# Nanobody Replacements Against a MORN-Repeat Protein: Worked Questions

The target is the MORN motif-containing protein from Leptolyngbyaceae, possibly one domain of it: MHFDRRFTKAAVLALASAATLYALPSMAQDKGNLPSCNRRNSGRWICVYGVKGAPDGGPYKSFEGNISNGIPNGSGVLVFTNDDRYEGTVRNGVPQGRGMFVFANGDRYEGTVKKGKPDGYGTFSFDDGSRYQGALLAGQPHGYGTFRFQDKTVYQGLFYLGQAKGQGTYKTTEVVCSGRFFSSELSGRGNCRFEDGTRYTGEFRAGIPGGRGVMRYPNGGRFAGEFRDGQPYVPGKK
The starting binder is a nanobody, numbered straight along its chain: DVQLQASGGGSVQAGGSLRLSCVASQNIENFFVLGWYRQVPGSQRERVALIYLAKASYAGSVEGRFTISRDNAKNSIYLQMNNLKPEDSAVYYCRALSADNYWGQGTQVTVSS

Folding the sequences together gives this model.
């Protein structure tokens, strides 16, 4: 095994006696701003660089895990200078493979990671309880995915670079609309079915009947015209 | 690069209203998540309001009093804050999430009793 010792000066680690590393952001750095790494009995390394981050290992202020050629490589935990946290596979100092992000604002991601970003397939969980699960490209929904809102409303379908765009289904407690969606504002066109058996064909706004369309009721009645907020709109009648 | 410019903060007495604006340097339809956060000194940023796919989500402390909205033609998001309380005093930051997580510089809101 060939081993690069660029971090051999880790014996000057300044933060080992601080004990509360993340509670004391003013902790002193090692002399010369060199990486401060110690090898634990488990065989894992612990490196603490402080709020200015690693000099040549990327924008992180600490790392615990496997090292190759003096930089994080293998599995481990990175804490970034912006307080984001990553646990998973790391290649040459960069999150790559499978892992989990806990972002400083409380959002989380679990899944595949490429070039330090969510990419491939995974789950974003937001702190309000909503979540996205599906395909991602360079940190964004892209491909087939499911967005589940806090109120249990669900969009399932195609995304294009963060936009709900293409074939999809938007489901609420009262109505299910399926068809082609044009943007993240959930404009679109297609068909809806209500719980009472009412059917709609036409335009969507905010994922429900909105714009021009035709509604057909279980009793055989129908309305053709303008819709707003899922209901027929007749000027002058409310 | 994405730049977010927040404005509309100021001082107001309790019960008053303010409207915050955030103008993006790119088409806001490119963002998966848009929203507002706030921070008081010594605390972490906390969520105020978010927009995902045409739906808004609010922190419990502001629900019913604050309204988030967007104007795609102006590349802007807004936070209408009504019935303001001294507890709402903070620096307010707008947020946009796409390939990266972008933040505005913040705008101060001060509510006096």
């Amino acid at each position: 095994m060939h081993f690069d010792r660029r971090f051999t000066k880790a014996a000057v680690l300044a933060l080992a006696s601080a004990a509360t590393l993340y509670a004391l952001p003013s902790m002193a750095q090692d002399k010369g701003n060199l990486p401060s790494c110690n090898r634990r009995n488990s065989g894992r390394w612990i490196c603490v660089y402080g709020v200015k981050g690693a000099p040549d290992g990327g924008p992180y202020k600490s790392f615990e895990g496997n090292i190759s050629n003096g930089i994080p490589n293998g599995s481990g935990v990175l804490v970034f200078t912006n307080d984001d946290r990553y646990e998973g596979t790391v290649r040459n100092g960069v999150p790559q493979g499978r892992g989990m992000f806990v972002f400083a604002n409380g959002d989380r991601y679990e899944g595949t990671v490429k070039k330090g970003k969510p990419d491939g397939y995974g789950t974003f969980s937001f702190d309000d309880g909503s979540r996205y699960q599906g395909a991602l490209l360079a940190g964004q929904p892209h491909g087939y995915g499911t967005f589940r809102f806090q109120d249990k409303t669900v969009y399932q379908g195609l995304f294009y670079l963060g936009q709900a765009k293409g074939q999809g289904t938007y489901k609420t407690t009262e109505v299910v609309c399926s068809g082609r969606f044009f943007s993240s504002e959930l404009s679109g066109r297609g068909n809806c079915r209500f719980e009472d058996g009412t059917r709609y064909t036409g335009e969507f706004r905010a994922g429900i009947p909105g714009g021009r369309g035709v509604m057909r009721y279980p009793n055989g009645g129908r309305f053709a015209g303008e819709f707003r907020d899922g209901q027929p709109y007749v000027p002058g009648k409310k | 690069d994405v730049q977010l410019q927040a404005s509309g903060g100021g001082s107001v007495q309790a019960g008053g209203s303010l409207r915050l604006s955030c103008v993006a340097s790119q088409n806001i339809e490119n963002f998966f998540v848009l929203g507002w956060y706030r921070q008081v000194p010594g605390s972490q940023r906390e969520r105020v309001a978010l927009i995902y796919l045409a739906k808004a989500s609010y922190a419990g402390s502001v629900e019913g009093r604050f309204t988030i909205s967007r104007d795609n033609a102006k590349n802007s998001i807004y936070l209408q804050m009504n019935n303001l309380k001294p507890e709402d005093s903070a620096v307010y930051y707008c947020r946009a999430l796409s390939a990266d997580n972008y933040w505005g510089q913040g705008t101060q809101v001060t509510v006096s009793s």
Nothing here was measured in a laboratory; the structures and the effects on binding are all computational predictions.

Design 1. Is binding better after S57K, made in CDR2 of the starting nanobody, which serves as the first reference?
Prediction: Not better. It's far worse, and the reference stays as it is. In the reference, the binder's S57 is a small polar residue that hydrogen-bonds to the target's D128. With K57, the model no longer settles on a trustworthy placement of the binder, so there are no new contacts to read. Lysine's positive charge might look attractive beside an aspartate, but it doesn't rescue this design. A likely reason is size: the long side chain may not fit where the short serine does.

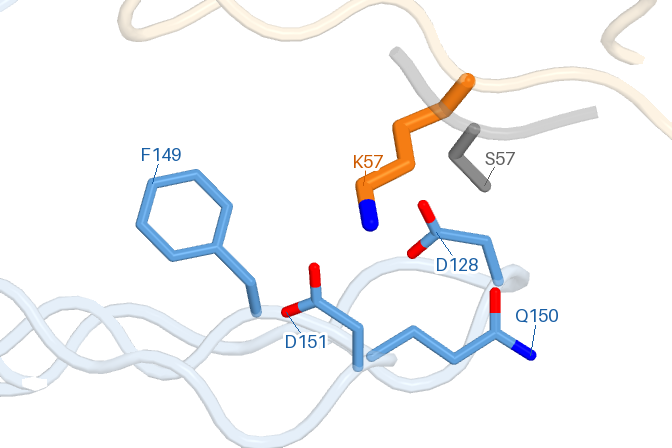
Close-up of S57K, with the old side chain in gray, the new one in orange and the target's D128, F149, Q150 and D151 in blue. Dashes in these pictures mark polar contacts in a single prediction; the description keeps to bonds found in a majority of the models.

Design 2. I hope you don't mind my asking, but does L97F, in CDR3, reduce how well the binder holds onto the target?
Prediction: No, the hold becomes firmer, and this design is the new reference. The binder's L97 has only a marginal contact with the target's F126. Its replacement, F97, rests against the target's F124 instead. The binder also shifts in its modelled position, and the neighboring S98 of the binder now touches the target's Q140. The gain probably owes something to an aromatic ring meeting another aromatic ring, though the shift means that the ring can't be given all the credit.

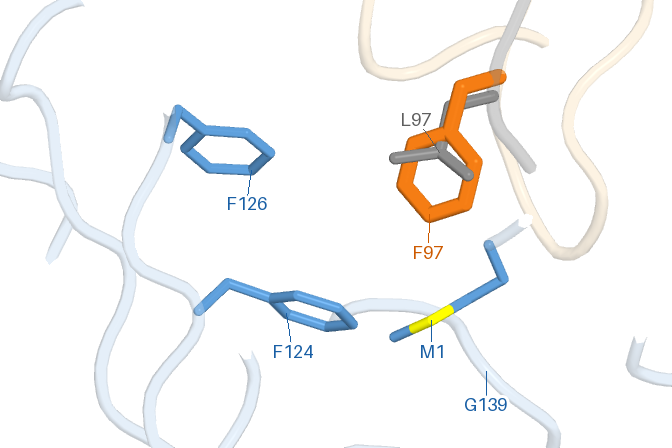
Close-up of L97F, with the target's M1, F124, F126 and G139.

Design 3. Is binding impaired by F97W, which puts a larger aromatic at the same CDR3 position?
Prediction: No, it's preserved, at about the level of the reference, which is kept. The binder's F97 lies against the target's F124. W97 keeps that contact and reaches the target's F126 as well, while F32 in the binder's CDR1 picks up the target's F159. These extra contacts bring no predicted gain. It may be that phenylalanine already supplies most of what an aromatic side chain can offer here.

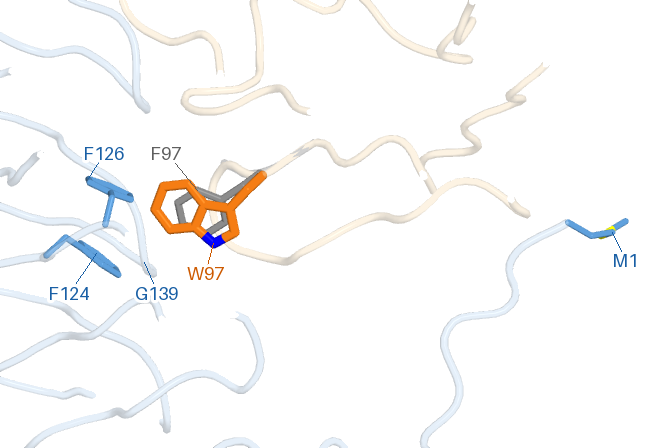
Close-up of F97W, with the target's M1, F124, F126 and G139.

Design 4. Tell me if S57Q, a neutral polar replacement in CDR2, compromises binding.
Prediction: Yes, binding is compromised; the design is worse, and the reference stays. The reference's S57 hydrogen-bonds to the target's D128 and touches its Q150. Q57 still lies against D128, but the hydrogen bond and the Q150 contact are gone. Elsewhere, the binder's D100 gains a salt bridge with the target's K117, while the binder's S98 loses its contact with Q140. Glutamine is polar like serine, but longer, so the likely difficulty is again size: the larger side chain doesn't keep serine's hydrogen bond.

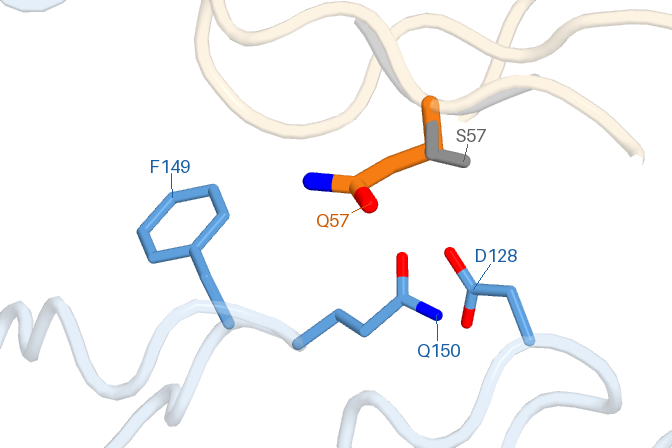
Close-up of S57Q, with the target's D128, F149 and Q150.

Design 5. Is it true that F32W, in CDR1, would leave binding to the target unaffected?
Prediction: No, binding would rise, and by a large margin; this design becomes the reference. The binder's F32 already sits among the target's F126, P141, F147 and G162. W32 keeps all of these and adds F124, Y132 and Q140, and its side chain hydrogen-bonds to the backbone of the target's G139. Some contacts elsewhere are lost, including the one between the binder's R47 and the target's D127 and the hydrogen bond from the binder's N72 to the target's E185. The larger aromatic surface, with a polar NH group that phenylalanine lacks, plausibly outweighs them.

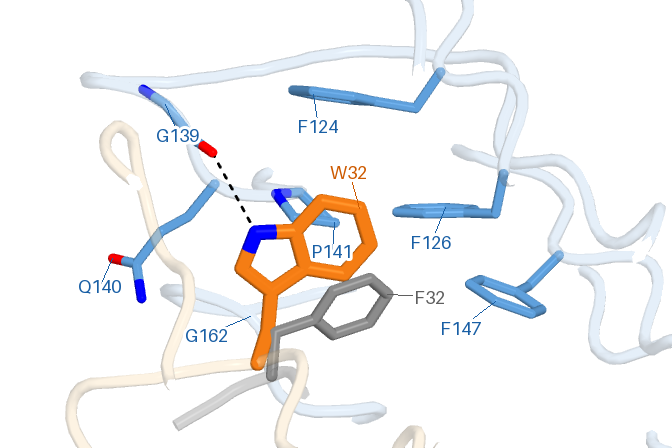
Close-up of F32W, with the target's F124, F126, G139, Q140, P141, F147 and G162.

Design 6. Any binding penalty from A99G, in CDR3?
Prediction: None, and no bonus either; the design is about level with the reference, which stays. The binder's A99 uses its small side chain to touch the target's K117. G99 has no side chain to do so, but its backbone forms a hydrogen bond with the backbone of the target's G139. The binder's neighboring D100 also gains a salt bridge with K117. The new polar contacts may simply offset the lost one.

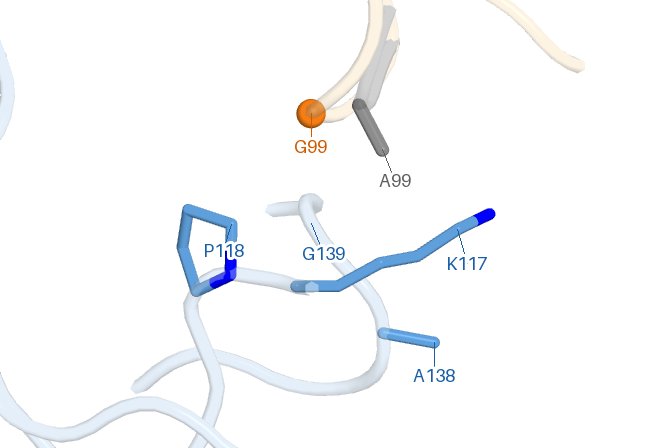
Close-up of A99G, with the target's K117, P118, A138 and G139.

Design 7. Is binding better after A54L, which enlarges a small CDR2 residue?
Prediction: Not better. It's worse, and the reference is kept. The binder's A54 pairs backbone to backbone with the target's S184 through a hydrogen bond, and its side chain rests on the target's E185. L54 touches both S184 and E185, yet the backbone hydrogen bond disappears. The bulkier side chain probably costs the close approach that alanine allows, and more greasy surface doesn't make up for it.

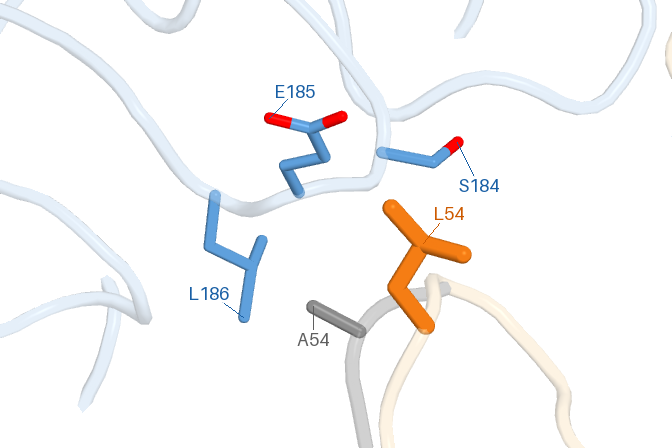
Close-up of A54L, with the target's S184, E185 and L186.

Design 8. I hope you don't mind my asking, but does W32Q, in CDR1, reduce how well the binder holds onto the target?
Prediction: Yes, the hold is greatly reduced, and the reference stays. The reference's W32 lies among the target's F124, F126, Y132, Q140, P141, F147 and G162, with a side-chain hydrogen bond to the backbone of G139. For Q32, the model gives no reliable placement against the target, so its contacts can't be compared. Glutamine can hydrogen-bond, but it has no aromatic ring to offer this largely aromatic surface, which is the likeliest reason for the drop.

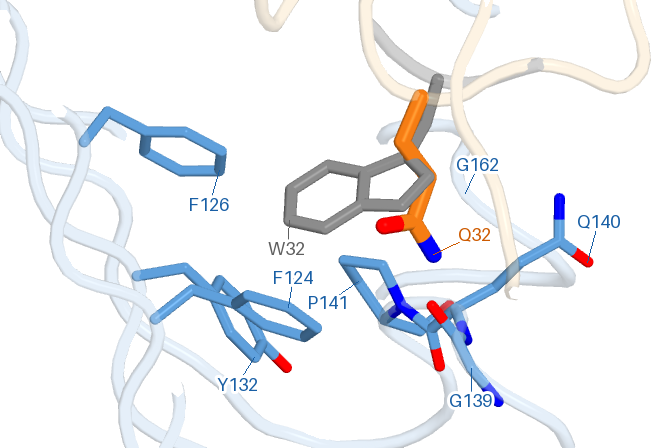
W32Q laid onto the earlier design's pose, with the target's F124, F126, Y132, G139, Q140, P141 and G162.

Design 9. Is binding impaired by F97V, in CDR3?
Prediction: Yes, badly impaired; the reference is unchanged. The binder's F97 rests on the target's F103 and F124, whereas V97 keeps no lasting contact with the target. The modelled position of the binder shifts too. Its N30 loses a backbone hydrogen bond to the target's Q140, and its W32 loses both Y132 and the hydrogen bond to the backbone of G139. New contacts from the binder's R70 and N72 to the target's E185 don't compensate. Valine is smaller and has no ring, so it probably can't fill phenylalanine's place between the target's aromatics.

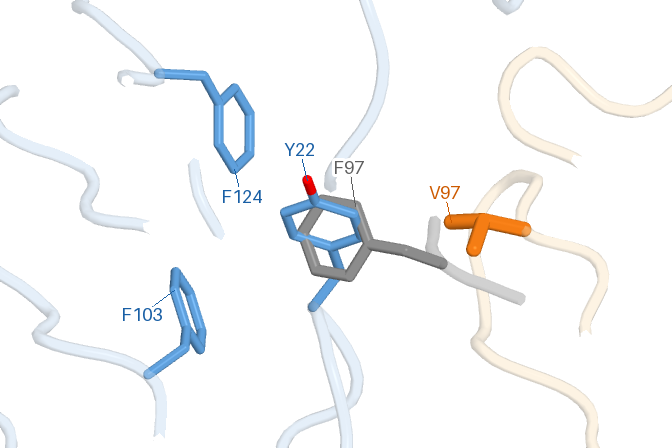
Close-up of F97V, with the target's Y22, F103 and F124.

Design 10. Tell me if W32L, a greasy but non-aromatic replacement in CDR1, compromises binding.
Prediction: Yes, binding is severely compromised, and the reference stays. L32 still touches the target's F126, P141 and F147, but it gives up W32's contacts with F124, Y132, Q140 and G162 and the hydrogen bond to the backbone of G139. The binder gains a hydrogen bond from N30 to the target's Q163 and a salt bridge from R70 to E185, without recovering the loss. Greasiness alone seems not to be enough here; tryptophan's broad ring system is probably what is missed.

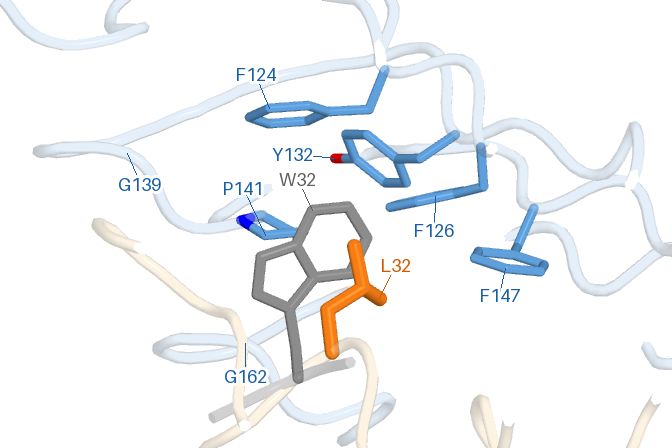
Close-up of W32L, with the target's F124, F126, Y132, G139, P141, F147 and G162.

Design 11. Is it true that K55M, in CDR2, would leave binding to the target unaffected?
Prediction: No, binding would drop; the design is worse, and the reference is kept. The binder's K55 rests on the target's F149 and T153 and forms a salt bridge with D151. M55 still touches all of these residues, but it's uncharged, so the salt bridge goes. The binder's W32 also loses its contact with Q140 and its hydrogen bond to the backbone of G139, while S57 of the binder gains a hydrogen bond to Q150. The lost charge pairing with D151 is the plainest explanation, though the changes around W32 may contribute.

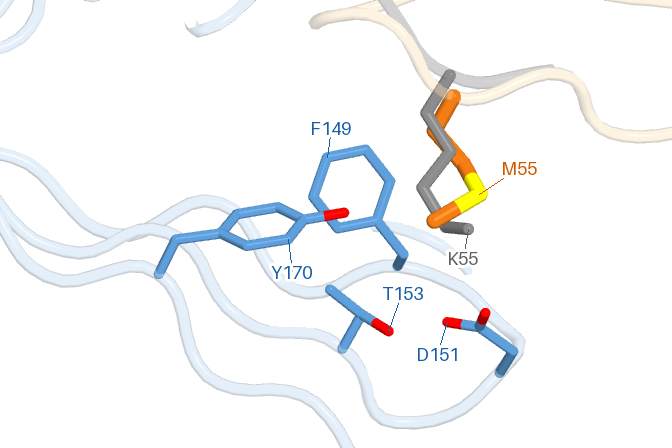
Close-up of K55M, with the target's F149, D151, T153 and Y170.

Design 12. Any binding penalty from L50N, at the start of CDR2?
Prediction: None; it's a bonus, and this design is the new reference. The contacts don't explain why. Both L50 and N50 of the binder graze the target's D127 and D128 only lightly, and the binder's Y52 even loses a hydrogen bond to the target's S130. One cautious inference is that a polar side chain is more at ease than a greasy one beside two aspartates.

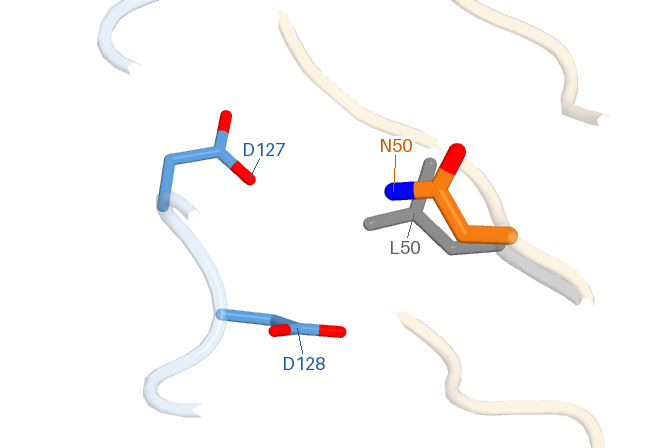
Close-up of L50N, with the target's D127 and D128.

Design 13. Is binding better after S98D, which brings a negative charge into CDR3?
Prediction: Not better. It's far worse, and the reference stays. The binder's S98 hydrogen-bonds to the target's Q140; D98 still touches Q140 but without that bond. Around it, the binder's F97 gains the target's F126, A99 exchanges K117 for G139, and D100 gains a salt bridge with K117. These gains look favorable, so the contact list doesn't account for so large a drop. The added charge is the natural suspect, since D98 itself finds no positive partner on the target.

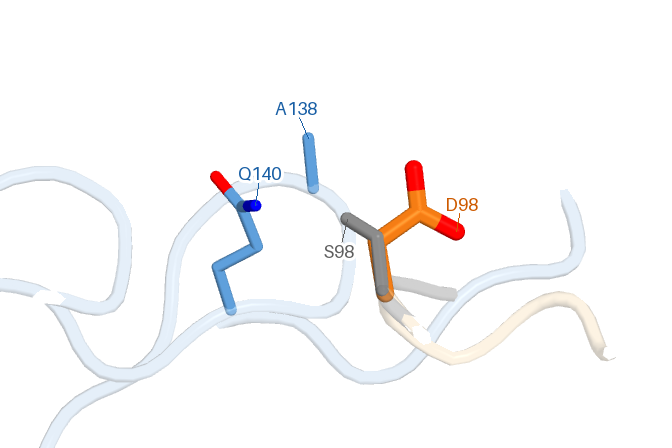
Close-up of S98D, with the target's A138 and Q140.

Design 14. I hope you don't mind my asking, but does S98A, a small and uncharged replacement, reduce how well the binder holds onto the target?
Prediction: No, the hold is essentially unaffected, and the reference stays. A98 can't keep the side-chain hydrogen bond that the binder's S98 makes to the target's Q140, but it still rests against that residue. The bond therefore seems to matter little. D98 lacks it too, which makes the charge of aspartate, rather than the missing bond, the likelier source of that design's trouble.

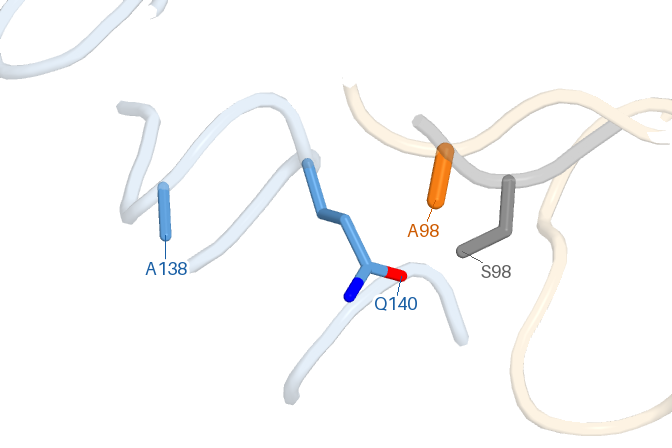
Close-up of S98A, with the target's A138 and Q140.

Design 15. Is binding impaired by Y52R, which trades an aromatic for a positive charge in CDR2?
Prediction: Yes, strongly impaired; the reference is kept. The binder's Y52 lies on the target's F126, D128, S130, F147 and F149 and hydrogen-bonds to D128. R52 forms salt bridges with D107, D127 and D128 and still touches F126 and F147, but it loses S130 and F149. The binder's L53 also loses L186. Opposite charges look ideal on paper, yet the prediction goes the other way, perhaps because arginine can't replace tyrosine's aromatic ring among the phenylalanines.

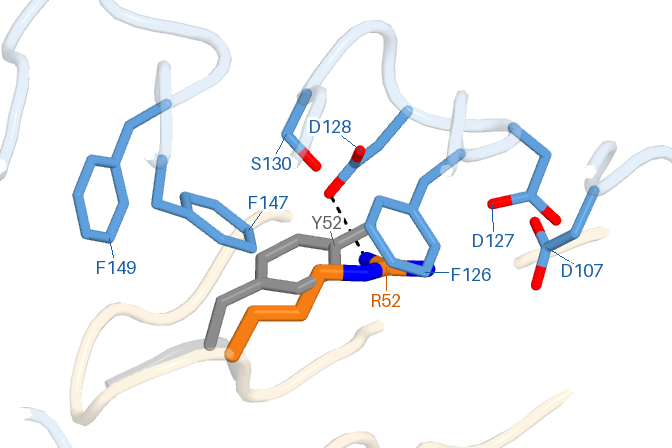
Close-up of Y52R, with the target's D107, F126, D127, D128, S130, F147 and F149.

Design 16. Tell me if L53E, in CDR2, compromises binding.
Prediction: Yes, binding is severely compromised, and the reference stands. The binder's L53 nestles among the target's F147, F149, F159, A164, S184 and L186. With E53, the model finds no dependable placement, so no replacement contacts can be described. A negative charge is poorly suited to such a greasy setting, which is the probable reason.

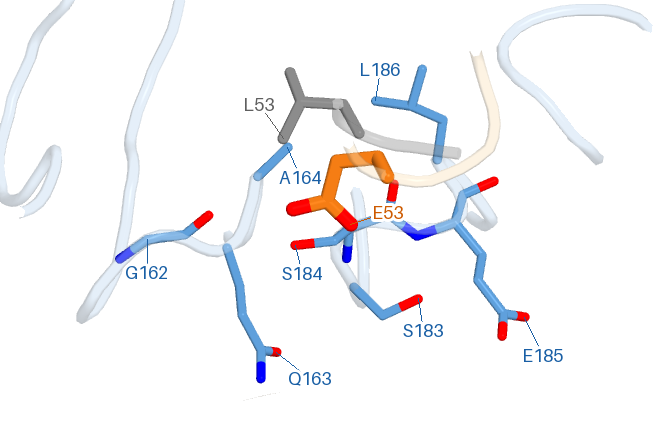
L53E laid onto the earlier design's pose, with the target's G162, Q163, A164, S183, S184, E185 and L186.

The best design overall is the one carrying L97F, F32W and L50N, predicted to bind far better than the starting nanobody: DVQLQASGGGSVQAGGSLRLSCVASQNIENFWVLGWYRQVPGSQRERVANIYLAKASYAGSVEGRFTISRDNAKNSIYLQMNNLKPEDSAVYYCRAFSADNYWGQGTQVTVSS

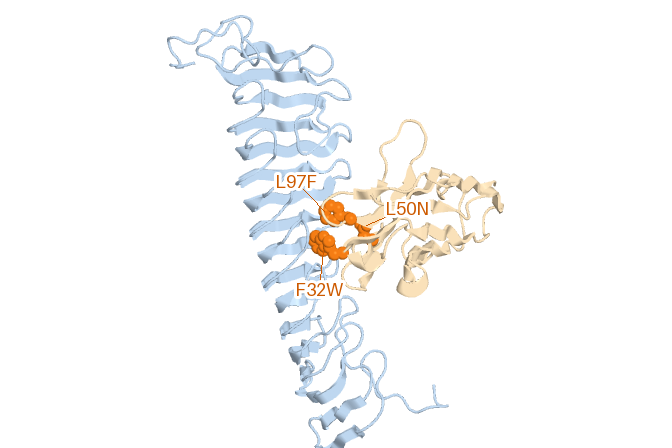
The whole final complex, with the target in pale blue, the binder in pale orange and the side chains that differ from the start as orange spheres.

What does this target want from a binder? The predictions favor aromatic side chains facing its phenylalanine-rich surface. Position 32 of the binder wants tryptophan: phenylalanine is predicted to be much weaker, and leucine and glutamine fail badly. Position 97 wants an aromatic, with phenylalanine and tryptophan about equal, leucine weaker and valine poor. Position 52 favors tyrosine over arginine, even with the target's aspartates close by, and position 53 favors a greasy leucine over a charged glutamate.

Charge helps where it has a defined partner. Lysine at position 55, paired with the target's D151, is predicted to beat methionine. The binder's R47 and R95 also pair with the target's D127 and D107, but no replacement tests them. A negative charge at position 98 is best avoided, while serine and alanine serve equally there.

Small residues suit the tight places. Position 57 favors serine over lysine or glutamine, and position 54 favors alanine over leucine. Position 99 accepts alanine or glycine. Asparagine at position 50 is predicted to improve on leucine, but its contacts don't show why, so that lesson is the least certain to carry over to other binders.